Substitutions in a nanobody against TraE

The target is TraE, a type IV conjugative transfer system protein from Acinetobacter baumannii.

Target sequence: VLARSVKTIIKPSDNSGPTYILGSTSANKEYYLDFSNYVINYLFNVTPINVSKNFEKILGITCEPSFPQIQKYLSQSEAQIKREGLTSVWSSSGAFTFQEADKAITIEGTRKTYLADRLVSEKSQKIQTKFVMSKGTICLYSLNEVKDEIATQ

Starting nanobody, numbered sequentially along the chain: AVQLQASGGGFVQPGGSLRLSCAASGFKNVPFLMGWFRQAPGKEREFVSAINLRGTTTYYADSVKGRFTISRDNSKNTVYLQMNSLRAEDTATYYCAANDDPYFLVDDPDWYDYWGQGTQVTVSS

Predicted structure:
């Protein structure tokens, strides 16, 4: 008797969006990439006004074991954004990597930070998200910046 | 080049005081967060204190609250740590650190991008 994976294929009818392939414990990279972009956009496209609502969206998809650590990071970052009156804008480069074993997506992009209308920081970053998929449901397990500046030629 | 220069360490008896200074140079803008970590031999680097850009919010590890005071002089781009009522367990190398990013965990060294060389504090009876 062979055990077979049951997979759900989601294809928007005439939408230019990707086709998703979902199993109970995994999905194709396009599904994970879209959730990674969802997280990073809500994390890094913020103002003092919208940051609380944005971070609630991230916490809403956060795995239970990871919730205390991610909540602490978001809470401290939110306090800084509000206290200093900062605006953050994220621009993805389009480059990413996918590590299937860990369900990890690393997205490259540039984050600009403004105080009022003055640019005060511009950083090129690699942001890694890891996900868990269980019973067809995805959650954010970890969120890290990949700091690999030693590899300068 | 960004540099953080820590100074003010030394030898002191229990109950004594020291004032550490950390001068920052080479930053394009004033860092959002500056602070202090310490590391005793055989132990992990641990958070001591931090202060935000405007000097309006301070953070302290529980072990130093009430004894240590952090302050900032943005005209000199310098952070000070006044350490009073020093104890033997405060003996460590003290490192100044900075982060020019509003996204951080204040007590996690992985979230600080810039580090000074450290200054030794020795508290001995």
């Amino acid at each position: 008797v062979l055990a077979r994976s049951v997979k759900t294929i989601i294809k928007p009818s005439d939408n230019s969006g990707p086709t998703y392939i979902l199993g109970s414990t995994s999905a194709n990279k396009e599904y994970y990439l879209d959730f990674s972009n969802y997280v990073i956009n809500y994390l890094f496209n913020v103002t003092p006004i919208n940051v609380s609502k944005n971070f609630e969206k991230i916490l809403g998809i956060t795995c239970e074991p990871s919730f205390p650590q991610i909540q602490k990071y978001l809470s401290q970052s939110e306090a800084q954004i509000k206290r200093e009156g900062l605006t953050s804008v994220w621009s993805s480069s389009g480059a990413f990597t996918f590590q299937e074993a860990d369900k990890a997506i690393t997205i490259e992009g540039t984050r600009k930070t403004y105080l009022a209308d003055r640019l005060v920081s511009e950083k090129s970053q690699k942001i890694q998200t890891k996900f868990v998929m269980s019973k067809g449901t995805i959650c954010l397990y970890s969120l890290n910046e990949v700091k690999d500046e030693i590899a300068t030629q | 080049a960004v540099q953080l220069q820590a100074s003010g360490g030394g030898f002191v008896q229990p109950g004594g005081s020291l004032r550490l200074s950390c001068a920052a140079s080479g930053f394009k803008n004033v860092p959002f967060l500056m602070g202090w970590f310490r590391q005793a031999p055989g132990k992990e680097r641990e958070f001591v204190s931090a202060i935000n850009l405007r000097g309006t919010t301070t953070y302290y590890a529980d072990s130093v609250k009430g004894r240590f005071t952090i302050s900032r002089d943005n005209s000199k781009n310098t952070v000070y740590l006044q350490m009073n009522s020093l104890r033997a367990e405060d003996t460590a190398t003290y490192y100044c650190a900075a982060n020019d990013d509003p996204y951080f965990l204040v007590d996690d060294p992985d979230w600080y991008d810039y580090w000074g060389q450290g200054t030794q504090v020795t508290v001995s009876s």

Every structure and outcome here is computed, and none comes from a measurement.

Step 1 makes D107K in the nanobody's CDR3, which is predicted to be very harmful compared with the starting design, our reference until a variant improves on it. D107 forms a salt bridge with target K72, whereas the lysine variant cannot be placed reliably on TraE. Setting two positive charges side by side is a likely contributor.

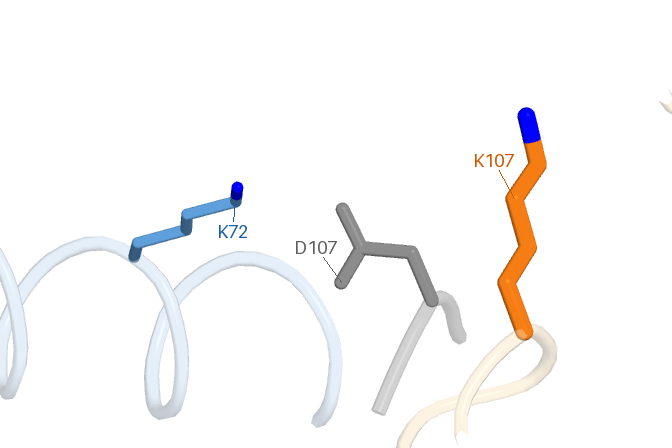
D107K beside target K72, with the old side chain in gray, the new one in orange and the target in blue. These views use one predicted model apiece and draw its polar contacts as dashes; the text follows the consensus of the predictions, so the two can differ.

Step 2 combines Y103R and D110L in CDR3, and a much weaker binder is expected. Y103 sits in a pocket lined by target L43, F44, Y73, S77, I81 and R111, while D110 makes a backbone hydrogen bond to target K147. The variant yields no dependable complex. Arginine probably suits this largely hydrophobic pocket poorly, but either substitution could be responsible.

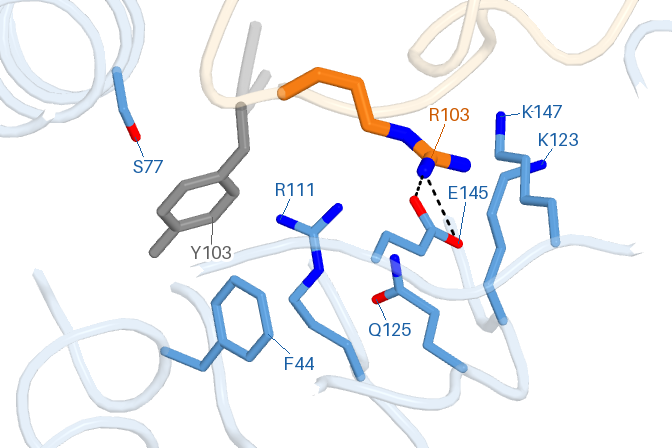
Y103R with target residues including F44, S77 and R111.

Step 3, D107I, is predicted to be very harmful. Isoleucine cannot pair with target K72, and the binding mode again becomes uncertain. Since neutral and positive replacements both fare badly, losing the acid seems enough to do the damage.

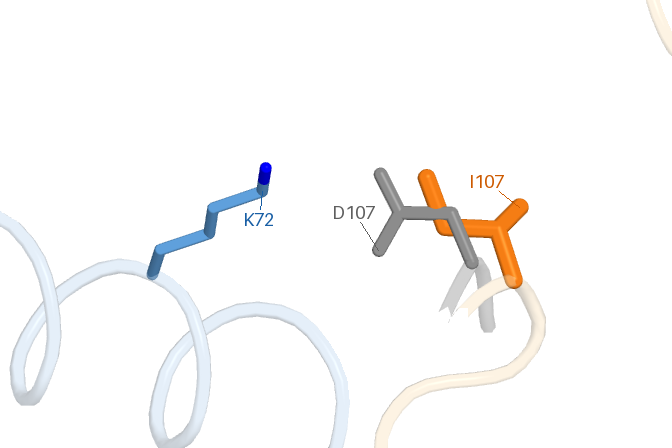
D107I beside target K72.

Step 4 tries T57A in CDR2 and is predicted to be harmless, leaving the reference as it is. Threonine hydrogen-bonds to target R83 and rests against it, while alanine only grazes it. That hydrogen bond appears dispensable.

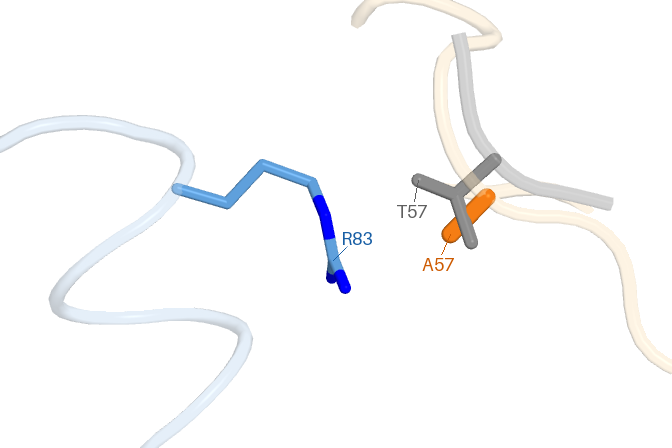
T57A beside target R83.

Step 5 introduces P31I in CDR1, which is predicted to be helpful and enters the reference. Neither side chain holds a steady contact with TraE, but the neighbors gain some: binder N29 meets target S121 and hydrogen-bonds to the E122 backbone, and binder V30 pairs backbone to backbone with target V120. Binder F104 loses its backbone bond to target S77. Removing proline may free CDR1 to lie along the target strand.

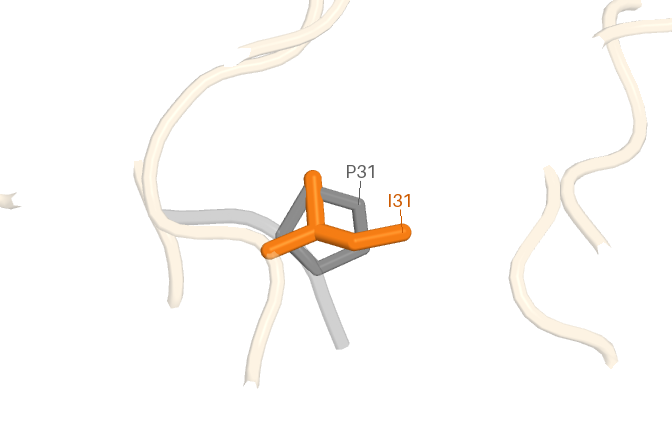
P31I, with no target residue near enough to draw.

In step 6, Y103F is expected to give a binder of about equal strength, so the reference keeps tyrosine. The hydrogen bond to the target L43 backbone goes with the hydroxyl, but the ring stays in its pocket and also touches target V46 and S88. The ring seems to matter more than the hydroxyl.

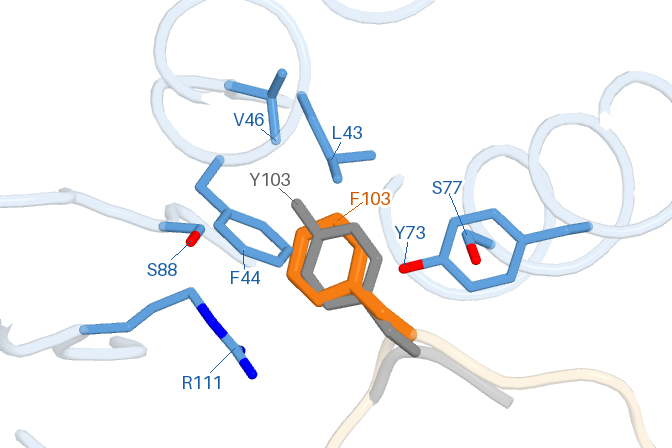
Y103F among target L43, F44, V46, Y73, S77, S88 and R111.

Step 7 makes D101S in CDR3. The variant is expected to be a stronger binder and becomes the reference. Aspartate forms salt bridges with target R111 and K123 but also lies near the acidic E145. Serine hydrogen-bonds to R111 and still leans on K123. Binder F32 and P102 gain contact with target Q80, while CDR2 loosens around target R83 and E84. Relief of repulsion or better seating of the loop may outweigh the lost salt bridges.

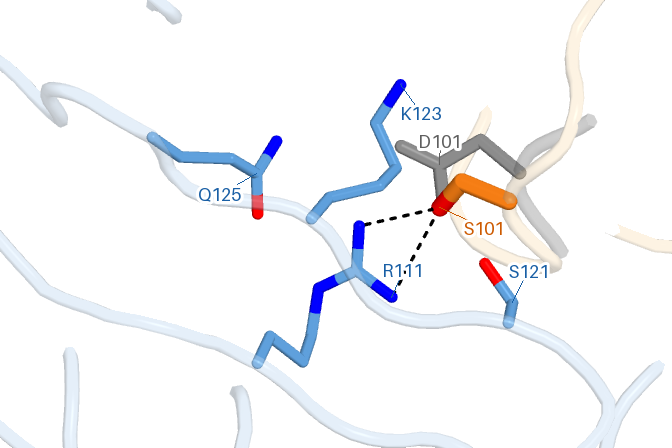
D101S with target R111, S121, K123 and Q125.

Step 8, L105N in CDR3, is predicted to be harmless and is not carried forward. Leucine lies across target helix residues Q69, K72 and Y73, and asparagine reaches only K72. The wider hydrophobic contact apparently can be spared when nothing else is substituted.

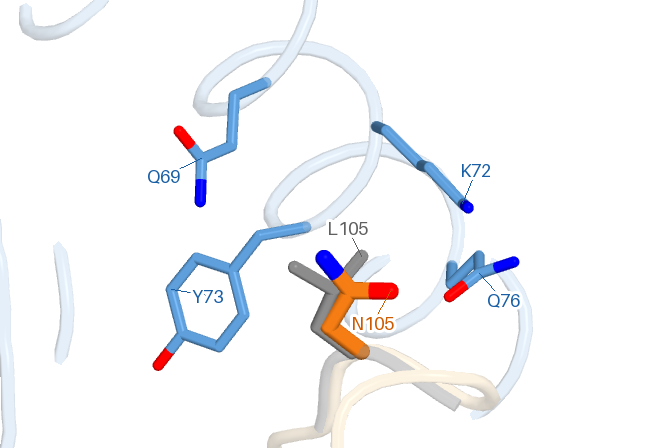
L105N with target Q69, K72, Y73 and Q76.

Step 9 pairs F32Y in CDR1 with Y112F in CDR3, and together they are predicted to be very harmful. Both positions keep their partners, 32 against target Q80 and L86, and 112 bonded through the backbone to target K147. Elsewhere, binder V30 and S101 lose packing against target V120 and K123, and binder P102 loses its hydrogen bond to Q80. These modest changes do not clearly explain so large a drop or single out either substitution.

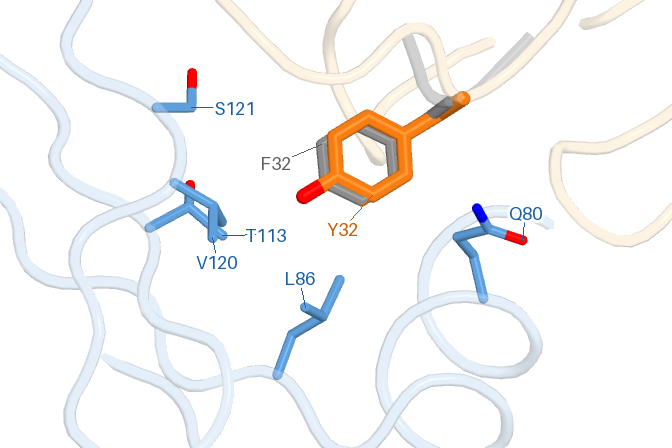
F32Y with target Q80, L86, T113, V120 and S121.

With V30W in CDR1 and L105E in CDR3, step 10 is expected to give a much weaker binder. Tryptophan keeps valine's contacts with target V120 and extends to L115 and R118, while glutamate leaves leucine's helix patch and just brushes target Q76. The nanobody shifts, taking its F32 off target Q80 and L86 and breaking the bond from its S101 to target R111. Extra local contact may come at the cost of the overall fit, though either substitution could drive the movement.

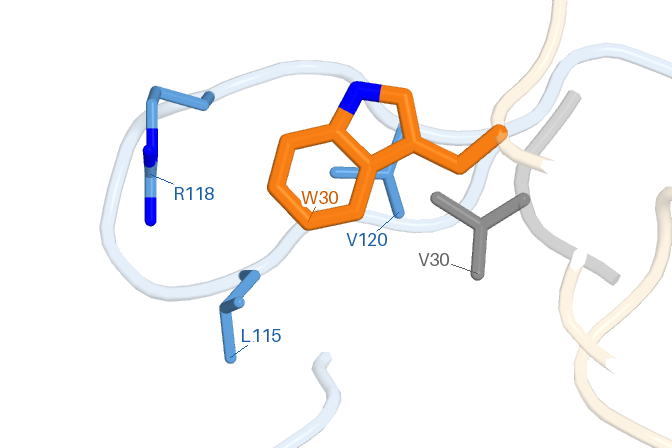
V30W with target L115, R118 and V120.

Step 11 makes Y103T, which is predicted to be very harmful. Threonine hydrogen-bonds to target Y73 and R111 but no longer reaches L43, F44, I81 or S88, and binder F32 and P102 let go of target Q80. Given the tolerance for phenylalanine, the likely problem is a pocket left underfilled, which new polar contacts do not make up for.

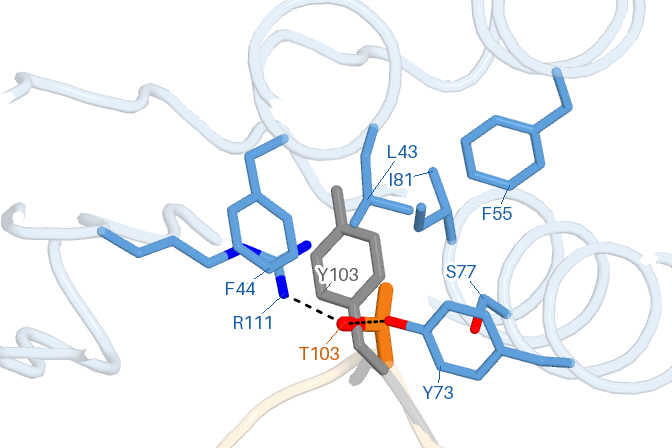
Y103T among target L43, F44, F55, Y73, S77, I81 and R111.

In step 12, N29D in CDR1 is predicted to be harmful. Aspartate still touches target S121 but loses the hydrogen bond to the E122 backbone, and binder D100 loses its backbone bond to S121. A plausible reason is that the asparagine amide can donate a hydrogen bond, which a carboxylate cannot.

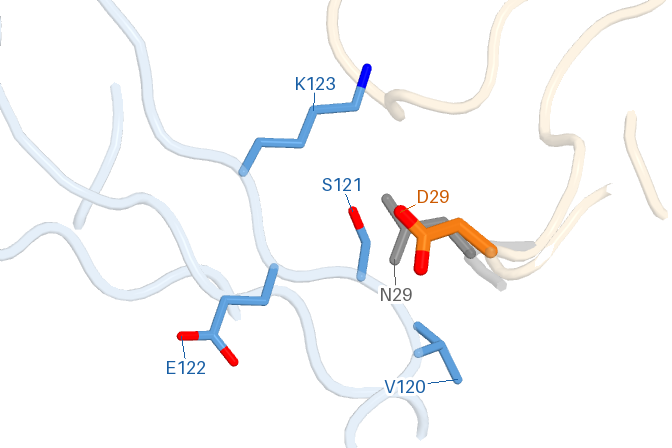
N29D with target V120, S121, E122 and K123.

Step 13 tries Y114R at the end of CDR3. It is predicted to be harmless, and the reference stands. Tyrosine only skims target K123 and arginine finds no lasting partner, consistent with a position on the fringe of the interface.

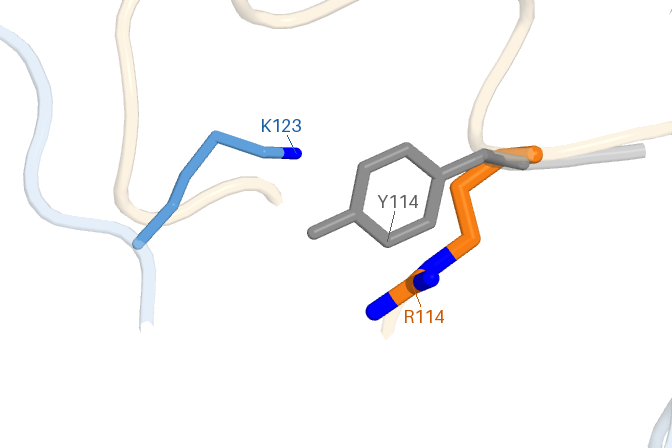
Y114R beside target K123.

Step 14 brings L105F and D113A together in CDR3, and the result is expected to be a much weaker binder. No trustworthy placement emerges, so the new contacts are unknown. Alanine cannot make the salt bridges from D113 to target K123 and K147, and phenylalanine might crowd the target helix at Q69, K72 and Y73. Neither substitution is tested alone.

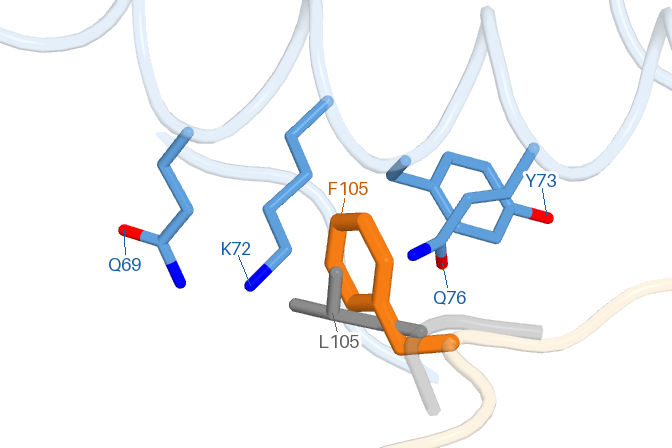
L105F with target Q69, K72, Y73 and Q76.

For step 15, V30I with Y103F, the prediction is a harmless change, and neither is kept. Isoleucine preserves valine's packing and backbone pairing with target V120. Phenylalanine again fills the pocket, without tyrosine's hydrogen bonds to target L43 and S88, supporting the idea that shape counts most here.

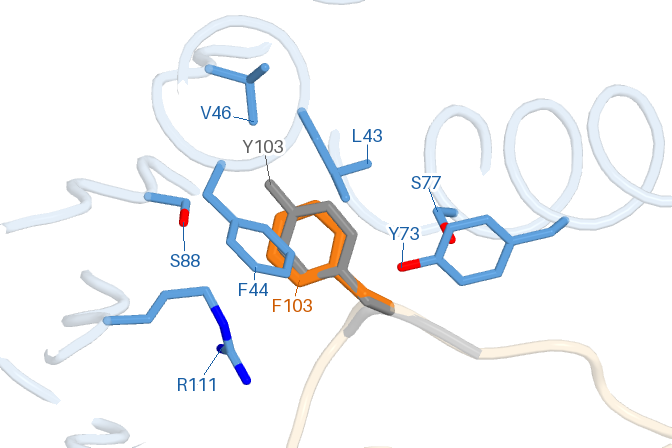
Y103F with target L43, F44, V46, Y73, S77, S88 and R111.

Step 16 combines T57V in CDR2 with P109E in CDR3. The pair is predicted to be helpful and joins the reference. Valine settles against target R83, which threonine by now scarcely reaches. Proline makes only glancing contact with target K147, and glutamate has no steady partner. Valine may suit the aliphatic stem of R83, and glutamate may relax the loop or complement nearby positive charge, but the credit cannot be divided.

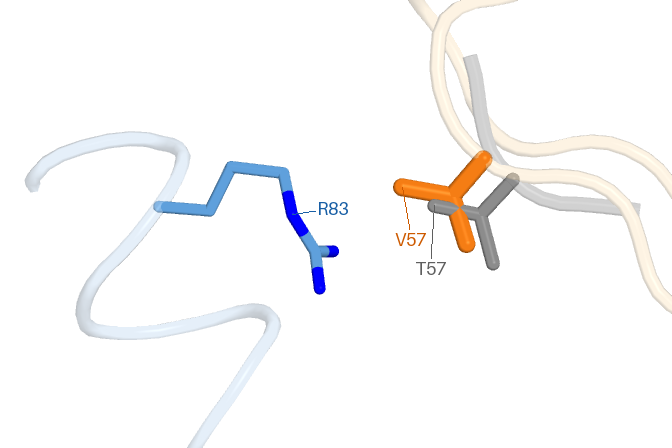
T57V beside target R83.

Step 17, Y103T with L105Q, is expected to produce a much weaker binder. Threonine retains only target Y73 and R111 from the pocket, and glutamine only Y73 from the helix patch. Binder S101 also loses its bond to R111. Since Y103T alone is very harmful in step 11 and a similar amide at 105 is tolerated in step 8, the missing ring is the likelier cause.

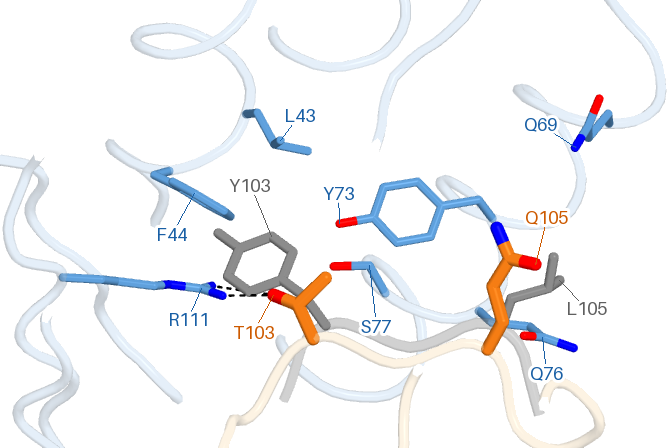
Y103T and L105Q with target L43, F44, Q69, Y73, Q76, S77 and R111.

Step 18 makes S101D, which is predicted to be very harmful. The salt bridges to target R111 and K123 return, along with the close approach to E145. Binder F32 loses contact with target Q80, binder F104 loses contact with target Q76, and binder Y103 loses its hydrogen bond to target S88. This agrees with step 7 and suggests that aspartate here unsettles the surrounding interface.

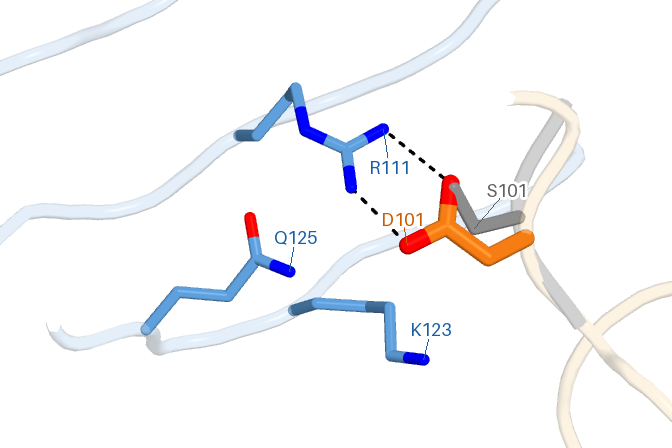
S101D with target R111, K123 and Q125.

The best design is the reference from step 16, carrying P31I, T57V, D101S and P109E. Its interface is modelled with confidence, and it is expected to be a much stronger binder than the starting nanobody.

Final sequence: AVQLQASGGGFVQPGGSLRLSCAASGFKNVIFLMGWFRQAPGKEREFVSAINLRGTVTYYADSVKGRFTISRDNSKNTVYLQMNSLRAEDTATYYCAANDSPYFLVDDEDWYDYWGQGTQVTVSS

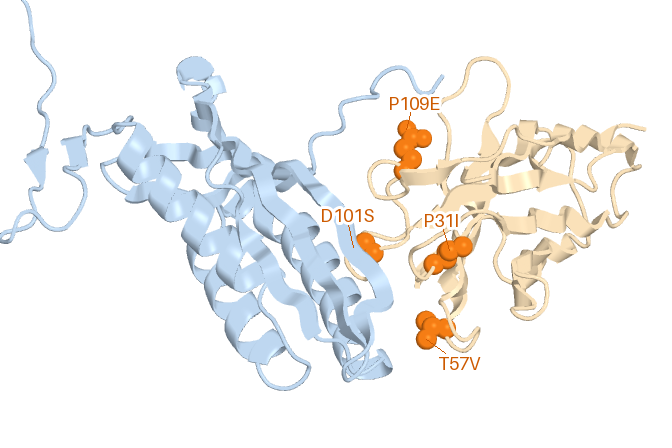
The final complex, with TraE in pale blue, the nanobody in pale orange and side chains that differ from the start as orange spheres.

Against TraE, the predictions favor a CDR3 anchored by an aromatic ring at 103, either tyrosine or phenylalanine, in the pocket around target L43, F44, Y73 and I81. They favor aspartate at 107 opposite target K72, and possibly at 113 opposite K123 and K147, although that evidence comes from a double substitution. At 101 they prefer a small, neutral serine, even with salt bridges on offer.

In CDR1, the favored arrangement follows target V120 to E122, with asparagine at 29, valine or isoleucine at 30 and isoleucine in place of proline at 31, while binder F32 covers target Q80 and L86. Valine at 57 and glutamate at 109 are favored as a pair. Position 114 tolerates arginine and 105 tolerates asparagine.

The predictions argue against losing the ring at 103 or the acid at 107, and against aspartate at 29 or 101. They also disfavor the pairs F32Y with Y112F, V30W with L105E, and L105F with D113A.